# Side-chain swaps in a minibinder against sorbose reductase sou1

Target, sorbose reductase sou1 from Agaricomycetidae: MSTPSPLVGVAAALASQPPTRTVFSQFSLAGKVALVTGGGRGIGLEVAAGFAEAGATAYCLDLSKQPDDDFVTAQKFVAQMPPLANTVRNGRIEYINGDVTDQKHMWKVAEDIVAKEGRLDICFANAGILAGADCLEYSAEDFTKILNVNVNGVLYTAQAAGRQMEKLGIHGSIILTASMSGSISNQNQKWVAYTTSKSAVIQMARSMACELGPKGIRVNSLSPGYIYTKMTKAFLDSHTDLMEEWCSQNPLGRLGRPDELRGVCLWLASDASTFCTGSDIIVDGGHRAW

Starting minibinder, 84 residues: GKTTIREMARLEENLEVRQRAADIAIDYFARGEDEEALEQMLEDLEELVGTVGYELVVEEDSSEEKVVALQSALYENGVMVMRQ

Predicted starting complex, target first:
């Protein structure tokens, strides 16, 4: 015996069928498990904390052997939040030391998460570095280092989660951090390696989405613009002319806050975006619209 | 003579010195930004300025201040290095 899927939205209204889901329940991550790389600080930590607020257990992977004080504070904060309205449990964040450029270790990290939790539903492949130099003098060694973190590391992270999702039959969501720099060249910046690497990530999301779609696994890229994180704050505050320049290059007239990426990441991670795959979602304060 | 992390941007214009300083900054972020990575960064900077006849004097107190000083010195020469 099979039960037809309940109608939602206008179809439910026209059929006078009471809805069994709300638009807000589609965003819940209750009971889901996430892997977040670059998750010990910055955008990764912000997004991981948001996933946990929505009910997920988020494993934050980063290169430091120990989490810093900000991570520990965020972990305690999330643990003290009241339960979600329609759930009896809160999510949490956990720390893992790891290096995204080590493919075998990344695959093992995902296996170990599944051994402990029984599932892996969400991957936010977010580790990256930026280094500029004149394009005609950019060394082969440095170019390779940037691509190894920003491209190879993202692939290895996505593989780690995707391999487990496929094995377990989980219709998961993989989110790759690109950048508006993958779609434009940043004015007055000498970022040939970074911009190249972020274009590669945008294309990787398309390719993986096409291969993994038949398995119910979605793959999208997130392309942030200029975000004012704690890690960039100290540098930008000592270079106020650069900060003013970056603000003026956004129609919104300011840099983004890390928390302004929580909503789009929650949407991409959740059941609210089940038809979105192979897309590049740009959150840049309007930068590239000019 | 002596130089600081910040002032190394004013060392003699030399492509090799500039490239090595950028490599040192990249390696700091690629090594995980922990105490070991910072210690290696400072050792490499000391060696680098030594190749051009200077002794490195570290005036900054915190890890963050030391990294920002290097980032600022590189930026004065048109090179930006940071974690995304």
């Amino acid at each position: 015996m099979s039960t037809p899927s309940p109608l939602v939205g206008v179809a439910a209204a026209l059929a006078s069928q009471p809805p069994t889901r709300t638009v807000f329940s589609q965003f819940s991550l209750a009971g889901k498990v996430a892997l977040v790389t670059g998750g010990g600080r910055g955008i990764g930590l912000e997004v991981a904390a948001g996933f946990a607020e929505a009910g997920a257990t988020a494993y934050c992977l980063d290169l430091s052997k120990q989490p810093d004080d900000d991570f520990v504070t965020a972990q305690k904060f999330v643990a003290q939040m009241p339960p979600l309205a329609n759930t009896v449990r809160n999510g949490r964040i956990e720390y893992i030391n790891g290096d995204v450029t080590d493919q075998k270790h990344m695959w093992k990290v995902a296996e170990d998460i599944v051994a402990k939790e029984g599932r892996l539903d969400i991957c936010f492949a977010n580790a990256g570095i930026l280094a500029g130099a004149d394009c005609l003098e950019y060394s082969a060694e440095d170019f390779t280092k940037i691509l190894n973190v920003n491209v190879n590391g993202v692939l290895y992270t996505a593989q780690a989660a995707g391999r487990q999702m496929e094995k377990l039959g989980i219709h998961g969501s993989i989110i790759l951090t690109a950048s508006m720099s993958g779609s434009i060249s940043n004015q007055n910046q000498k970022w040939v390696a970074y911009t190249t690497s972020k274009s590669a990530v945008i294309q990787m999301a398309r390719s993986m989405a096409c291969e993994l779609g038949p398995k119910g696994i979605r793959v999208n890229s997130l392309s942030p613009g200029y975000i004012y994180t704690k890690m960039t704050k100290a540098f930008l505050d000592s270079h106020t002319d650069l900060m003013e320049e970056w603000c003026s290059q956004n129609p919104l007239g300011r840099l983004g806050r890390p928390d302004e990426l929580r909503g789009v990441c929650l949407w991409l991670a959740s059941d609210a975006s089940t038809f979105c795959t192979g897309s590049d979602i740009i959150v840049d304060g309007g930068h590239r619209a000019w | 003579g002596k130089t600081t992390i910040r002032e190394m941007a004013r060392l003699e214009e030399n492509l090799e010195v500039r490239q090595r300083a950028a490599d040192i900054a990249i390696d700091y972020f690629a090594r995980g930004e922990d105490e070991e990575a910072l210690e290696q960064m400072l050792e490499d900077l000391e060696e680098l300025v030594g190749t051009v006849g200077y002794e490195l004097v570290v005036e900054e107190d915190s890890s963050e201040e030391k990294v920002v000083a290097l980032q600022s010195a590189l930026y004065e020469n048109g090179v930006m290095v940071m974690r995304q």

The site centred on the target's Gly128 to Gly132 stretch, which paired backbone to backbone with the binder's tail, Met80 to Gln84. Binder helix 2 lay against a charged target helix carrying Glu141, Asp142 and Lys145, while binder helix 4 covered a greasier patch around the target's Phe235 and Leu242.

Nobody measured binding here: the structures and outcomes alike came from a predictive model. Each variant was made from, and compared with, the best design so far, called the baseline. Swaps always refer to binder residues.

## The tail and the surrounding helices

The first variant combined Met82→Phe with Arg83→Tyr and was far less likely to bind, by the model. Met82 had rested against the target's Leu130 and Phe235. Arg83 had formed a salt bridge with target Asp62 and a hydrogen bond to the backbone of target Gly38. The variant could not be placed reliably, so its contacts were unknown. Losing the charge or crowding in adjacent rings could have been responsible, but the swaps were not separated.

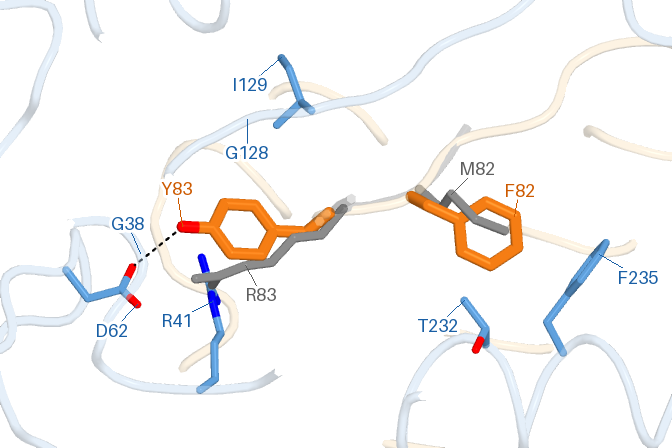
Met82→Phe and Arg83→Tyr, with old side chains in gray, new ones in orange, and target residues including Gly38, Asp62 and Phe235 in blue. Each close-up shows one of several predicted models, with close polar atoms joined by dashes; the text goes by what most predictions agree on, which may be fewer bonds.

Glu12→Ala was superior by the score and became the baseline. Neither side chain at this helix 1 position held a steady contact with the target. Elsewhere, binder Asp23 settled against target Asp142 and gained a salt bridge to target Lys145, binder Phe29 met target Ile129, and binder Met82 lost its packing against target Leu130. Alanine favors helices and may have helped the binder's fold or seating, but no direct contact explained the gain.

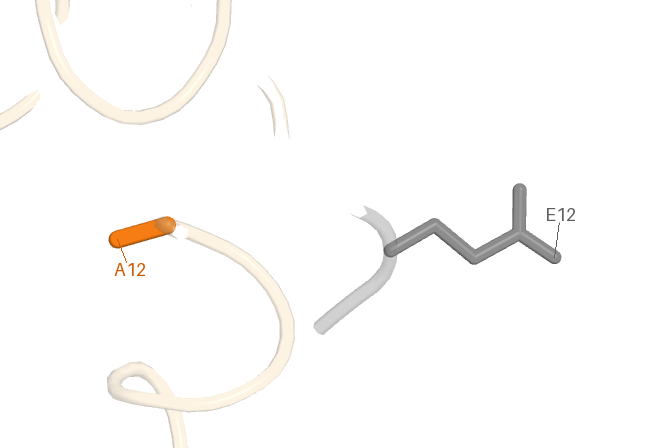
Glu12→Ala, with the old binder laid onto the new pose and no target residue near enough to draw.

Met82→Leu came out inferior by the score. Leucine kept the backbone hydrogen bond to target Leu130 and still met target Phe235, but it did not reach target Thr232 as methionine had. Next door, binder Arg83 lost its bond to target Gly38. The longer, unbranched methionine probably fitted this space better, and it stayed.

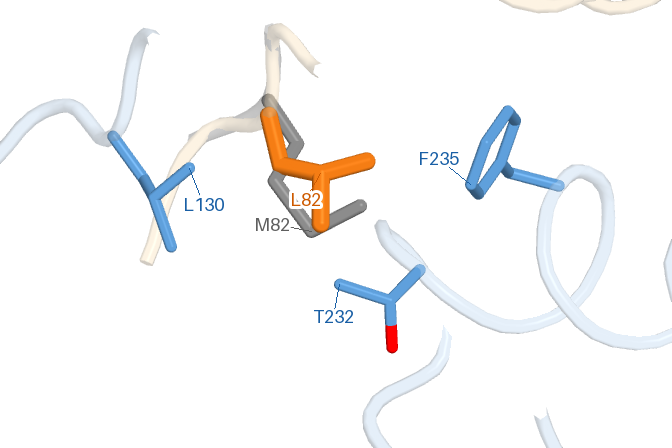
Met82→Leu beside target Leu130, Thr232 and Phe235.

Pairing Glu64→Asp with Gln84→Val made the design less likely to bind, by the model. On helix 4, the shorter aspartate gave up contact with target Ala234. At the tail's tip, glutamine had hydrogen-bonded to the target's Tyr194, Lys198 and Asn126 backbone. Valine kept the backbone bond to target Gly128 but traded the others for nonpolar contact with the target's Ile129, Leu130 and Tyr194. That looked like a poor exchange, although either swap could have contributed.

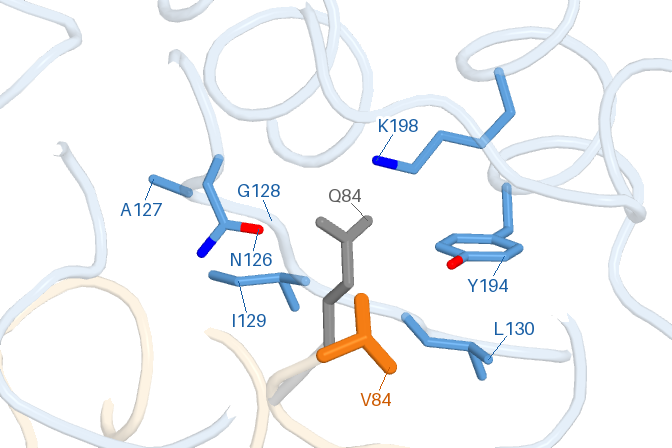
Gln84→Val among target Asn126, Gly128, Tyr194 and Lys198.

Asp23→Tyr, on helix 2, was far inferior by the score. Aspartate had sat close to the target's like-charged Glu141 and Asp142 while forming a salt bridge with its Lys145. Tyrosine instead lay against Glu141 and hydrogen-bonded to it and to Lys145. Farther away, binder Glu64 and Val68 both came off target Ala234, and binder Arg83 lost its bond to target Gly38. Those distant losses suggested that making room for the ring had shifted the binder.

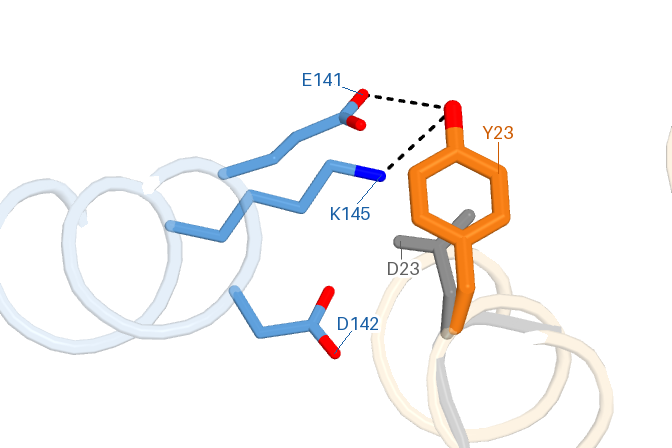
Asp23→Tyr facing target Glu141, Asp142 and Lys145.

With Gly32→Glu and Tyr75→Asn together, the model judged binding far less likely. Gly32, in a loop, had only grazed the target's Leu63 and Ser64, whereas Tyr75 on helix 4 had covered its Phe235, His239 and Leu242. No trustworthy arrangement of the complex emerged. A small polar asparagine would cover that patch poorly, but replacing a glycine can also strain a loop, so the cause stayed open.

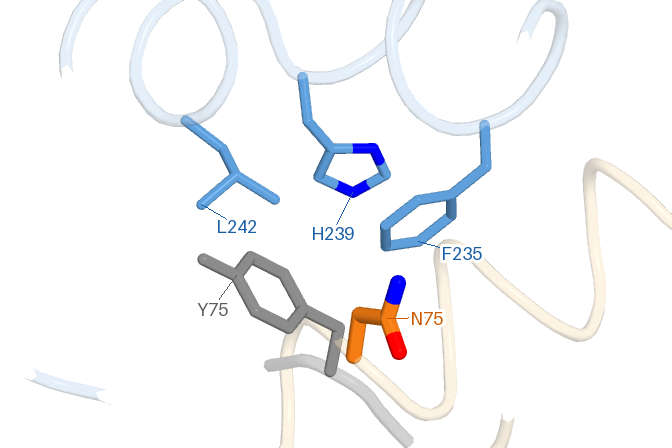
Tyr75→Asn near target Phe235, His239 and Leu242, with the variant laid onto the earlier design's pose.

## Along the target's strand and the Glu137 loop

Val81→Phe left the design inferior by the score. Both residues lay against target Ala131, so the larger ring found no new partner. Meanwhile, binder Asp23 and Phe29 lost their packing against target Asp142 and Ile129, respectively. One reading is that extra bulk on the tail strand nudged helix 2 away from the target.

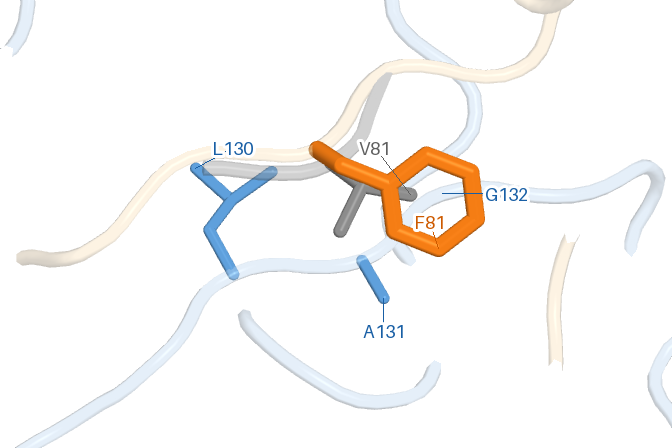
Val81→Phe alongside target Leu130, Ala131 and Gly132.

The Arg18→Gln variant was less likely to bind, by the model. Arginine had reached from helix 2 to form a salt bridge with target Glu137, while the shorter, neutral glutamine made no lasting contact. Binder Asp23 also lost its packing against target Asp142. The missing charge pair was the simplest explanation.

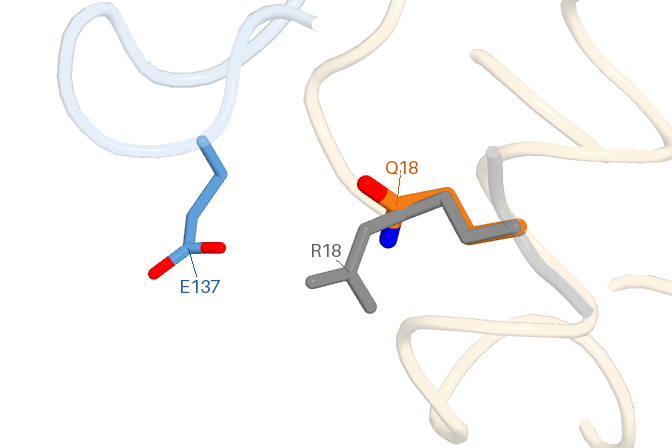
Arg18→Gln opposite target Glu137.

Gln84→Asn proved inferior by the score. Asparagine offers the same amide on a chain one carbon shorter. It kept the bonds to target Gly128 and Tyr194 but missed target Lys198 and the Asn126 backbone. Binder Arg83 also let go of target Gly38, and binder Asp23 eased off target Asp142. An amide here apparently needed glutamine's reach to satisfy its partners. The baseline still carried only Glu12→Ala.

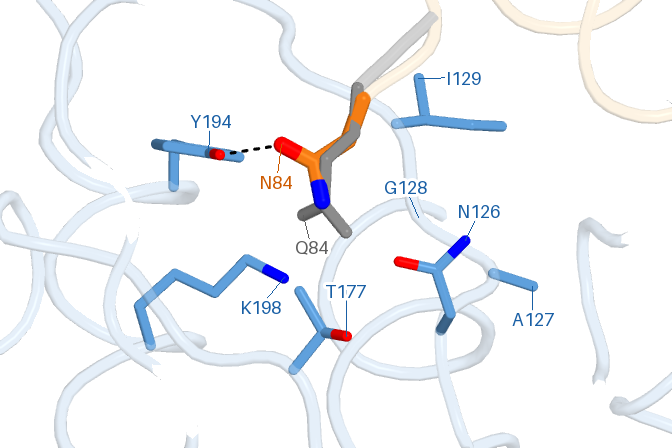
Gln84→Asn with target Asn126, Gly128, Tyr194 and Lys198.

## The charged patches and the tail's tip

Asp23→Thr together with Ala30→Leu was more likely to bind, by the model, and both swaps entered the baseline. Threonine gave up the salt bridge to target Lys145, but it removed a negative charge beside target Glu141 and Asp142 and hydrogen-bonded to the latter. Farther along helix 2, Ala30 had only brushed the target's Leu63 and Ile129, whereas leucine leaned on its Lys145, whose long stem offers nonpolar surface. Reduced repulsion and added packing were both plausible, and neither swap was tested alone.

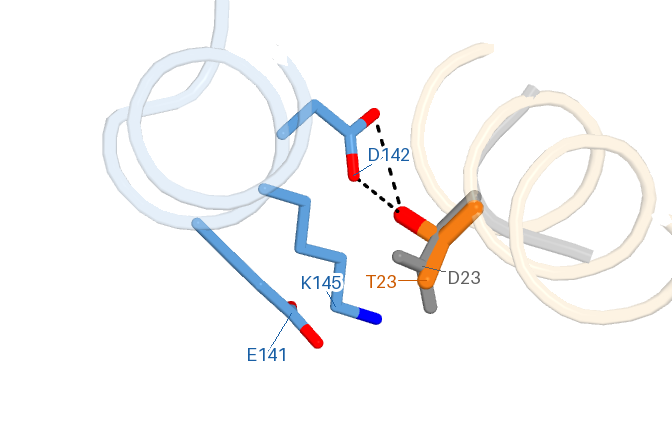
Asp23→Thr next to target Glu141, Asp142 and Lys145.

Gln84→Pro was about level with the new baseline by the score. Proline lost all of glutamine's hydrogen bonds, including the backbone one to target Gly128, and nestled against the target's Ile129, Leu130 and Tyr194. Binder Arg83 lost its bond to target Gly38 too. The polar network therefore seemed replaceable. Proline's rigidity may have compensated, though the contacts alone did not explain why it held up where asparagine had not. Gln84 was retained.

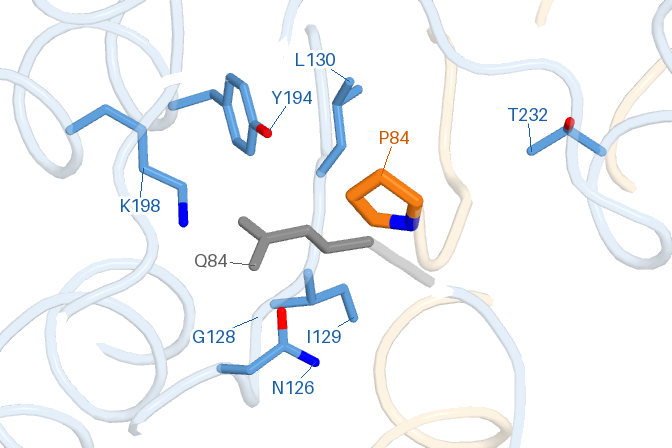
Gln84→Pro amid target Gly128, Ile129, Leu130 and Tyr194.

After Glu33→Ser, the design was about as likely to bind as before, by the model. The loop glutamate's salt bridge with target Arg41 dwindled to a glancing contact, and binder Arg83 again lost its bond to target Gly38. Neither interaction appeared essential, which was also a reason not to blame earlier setbacks on the Gly38 bond alone. The swap was not adopted.

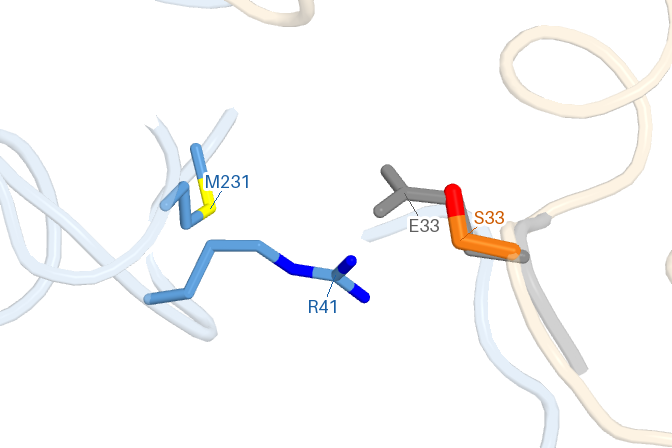
Glu33→Ser near target Arg41 and Met231.

Combining Ile26→Ala with Met82→Phe gave a design far inferior by the score. Ile26 had filled the space between the target's Ala131, Asp142 and Lys145, while alanine scarcely reached its Ile129 and Ala131. Phe82 kept the backbone bond to target Leu130 and the contact with target Phe235 but, like leucine, missed target Thr232.

The effects spread. Binder Arg18 and Val79 lost target Glu137 and Ala133, respectively, binder Met80 exchanged target Leu130 for Gln189 and Leu242, and binder Leu30 picked up target Ile129. A cavity under helix 2 and a bulkier tail may both have disturbed the fit.

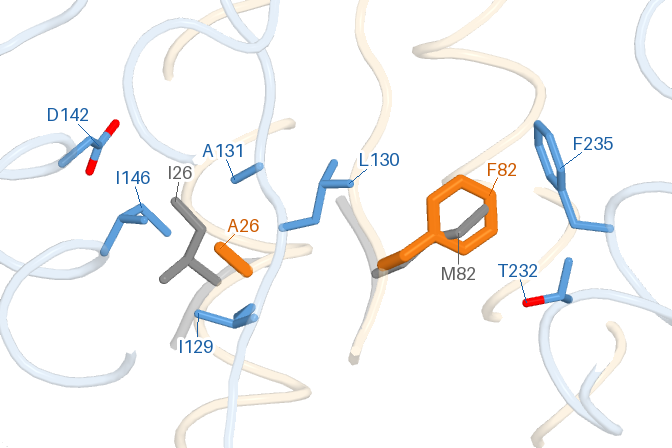
Ile26→Ala and Met82→Phe with target Leu130, Ala131, Asp142, Thr232 and Phe235.

Asp27→Glu made little difference by the score and was not kept. Both acids formed a salt bridge from helix 2 to target Lys145. The longer one also approached the like-charged target Glu141, and binder Glu36 lost its salt bridge to target Lys65. Either length seemed acceptable with the Lys145 pairing preserved.

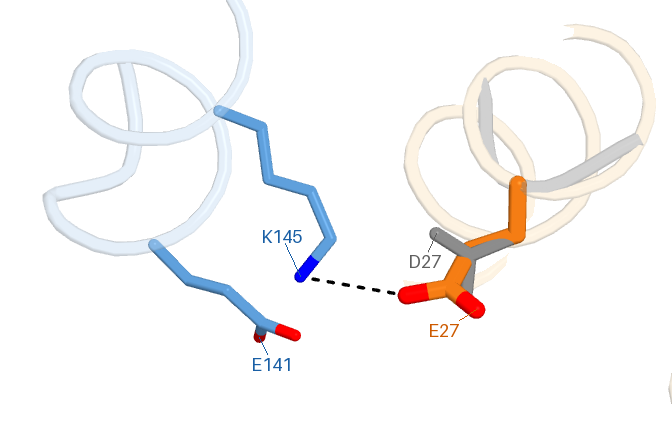
Asp27→Glu beside target Glu141 and Lys145.

## The aromatic pocket at Trp191 and Trp246

The model rated Gln71→Arg plus Met80→Phe less likely to bind. On helix 4, arginine lay against target Phe235 as glutamine had. Phe80 kept methionine's contacts with the target's Leu130, Trp191 and Trp246 and the backbone bond to its Gly132, and it also reached Phe235. However, binder Met82 lost Phe235, binder Ile26 lost target Lys145, and binder Arg83 lost target Gly38. The ring may have competed with Met82 for space, though the arginine could not be ruled out.

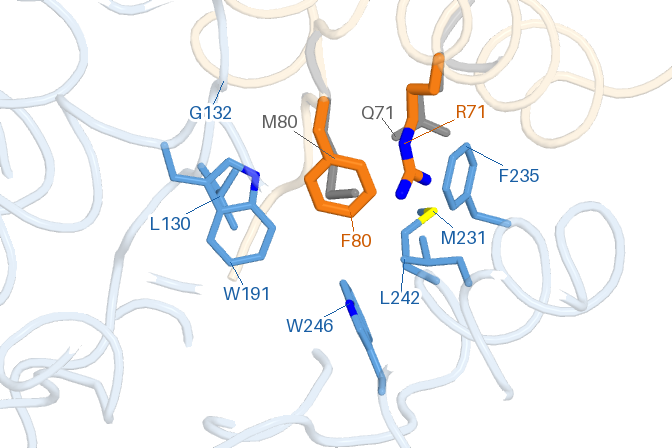
Gln71→Arg and Met80→Phe around target Leu130, Trp191, Phe235 and Trp246.

Met80→Tyr, on its own, was inferior by the score. Tyrosine likewise preserved methionine's contacts and added target Phe235. Binder Ser72 gained a hydrogen bond to target His239, while binder Arg83 lost its bond to target Gly38. These contacts did not clearly explain the drop, but both aromatic variants were consistent with a pocket better suited to flexible methionine than to a rigid ring.

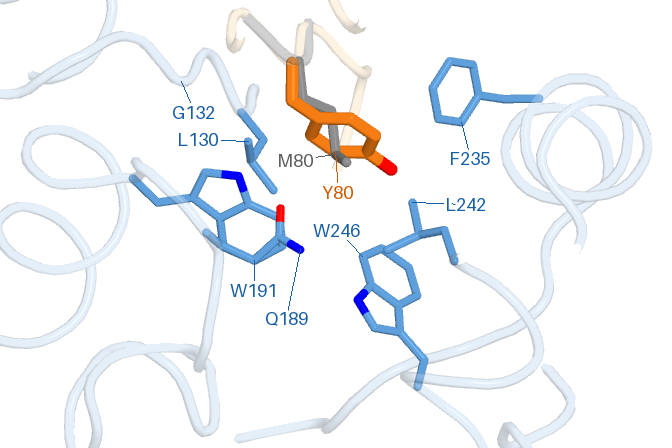
Met80→Tyr among target Leu130, Trp191, Phe235 and Trp246.

## The interface as a whole

The best design carried Glu12→Ala, Asp23→Thr and Ala30→Leu. By the model, it was far more likely to bind than the starting design, and its interface was predicted with confidence.

Its sequence: GKTTIREMARLAENLEVRQRAATIAIDYFLRGEDEEALEQMLEDLEELVGTVGYELVVEEDSSEEKVVALQSALYENGVMVMRQ

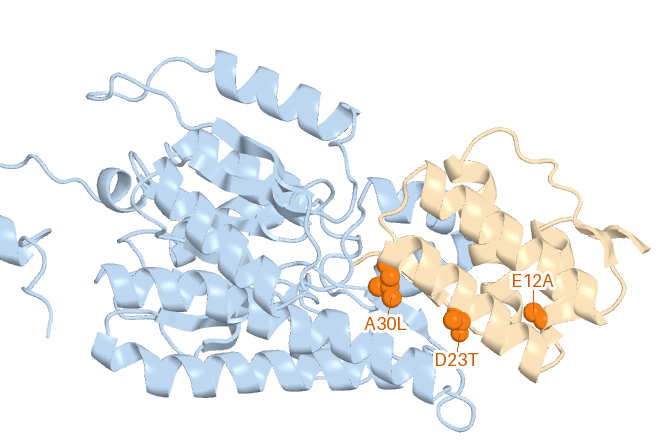
The whole final complex, with the target in pale blue, the binder in pale orange and side chains that differ from the start as orange spheres.

The predictions favored a binder strand paired with the target's Gly128 to Gly132, with flexible methionines at binder positions 80 and 82 and a compact valine at 81. Position 84 accepted either a glutamine that reached its polar partners or a proline. Arg83, paired with target Asp62, and Tyr75, over the target's Phe235 patch, looked worth keeping, although each was changed only alongside another swap.

On binder helix 2, the predictions favored Arg18 opposite target Glu137, aliphatic bulk at 26 and 30, a small neutral hydrogen-bonding residue at 23, and either acid at 27. The support for Thr23, Ile26 and Leu30 came from paired swaps. Away from the interface, alanine was preferred to glutamate at 12.

The changes to avoid, by the model, were shortening Arg18 to glutamine, Met82 to leucine or Gln84 to asparagine, and adding aromatic rings. Every variant that put a ring at binder position 23 or at 80 through 83 fared worse, even when it gained contacts.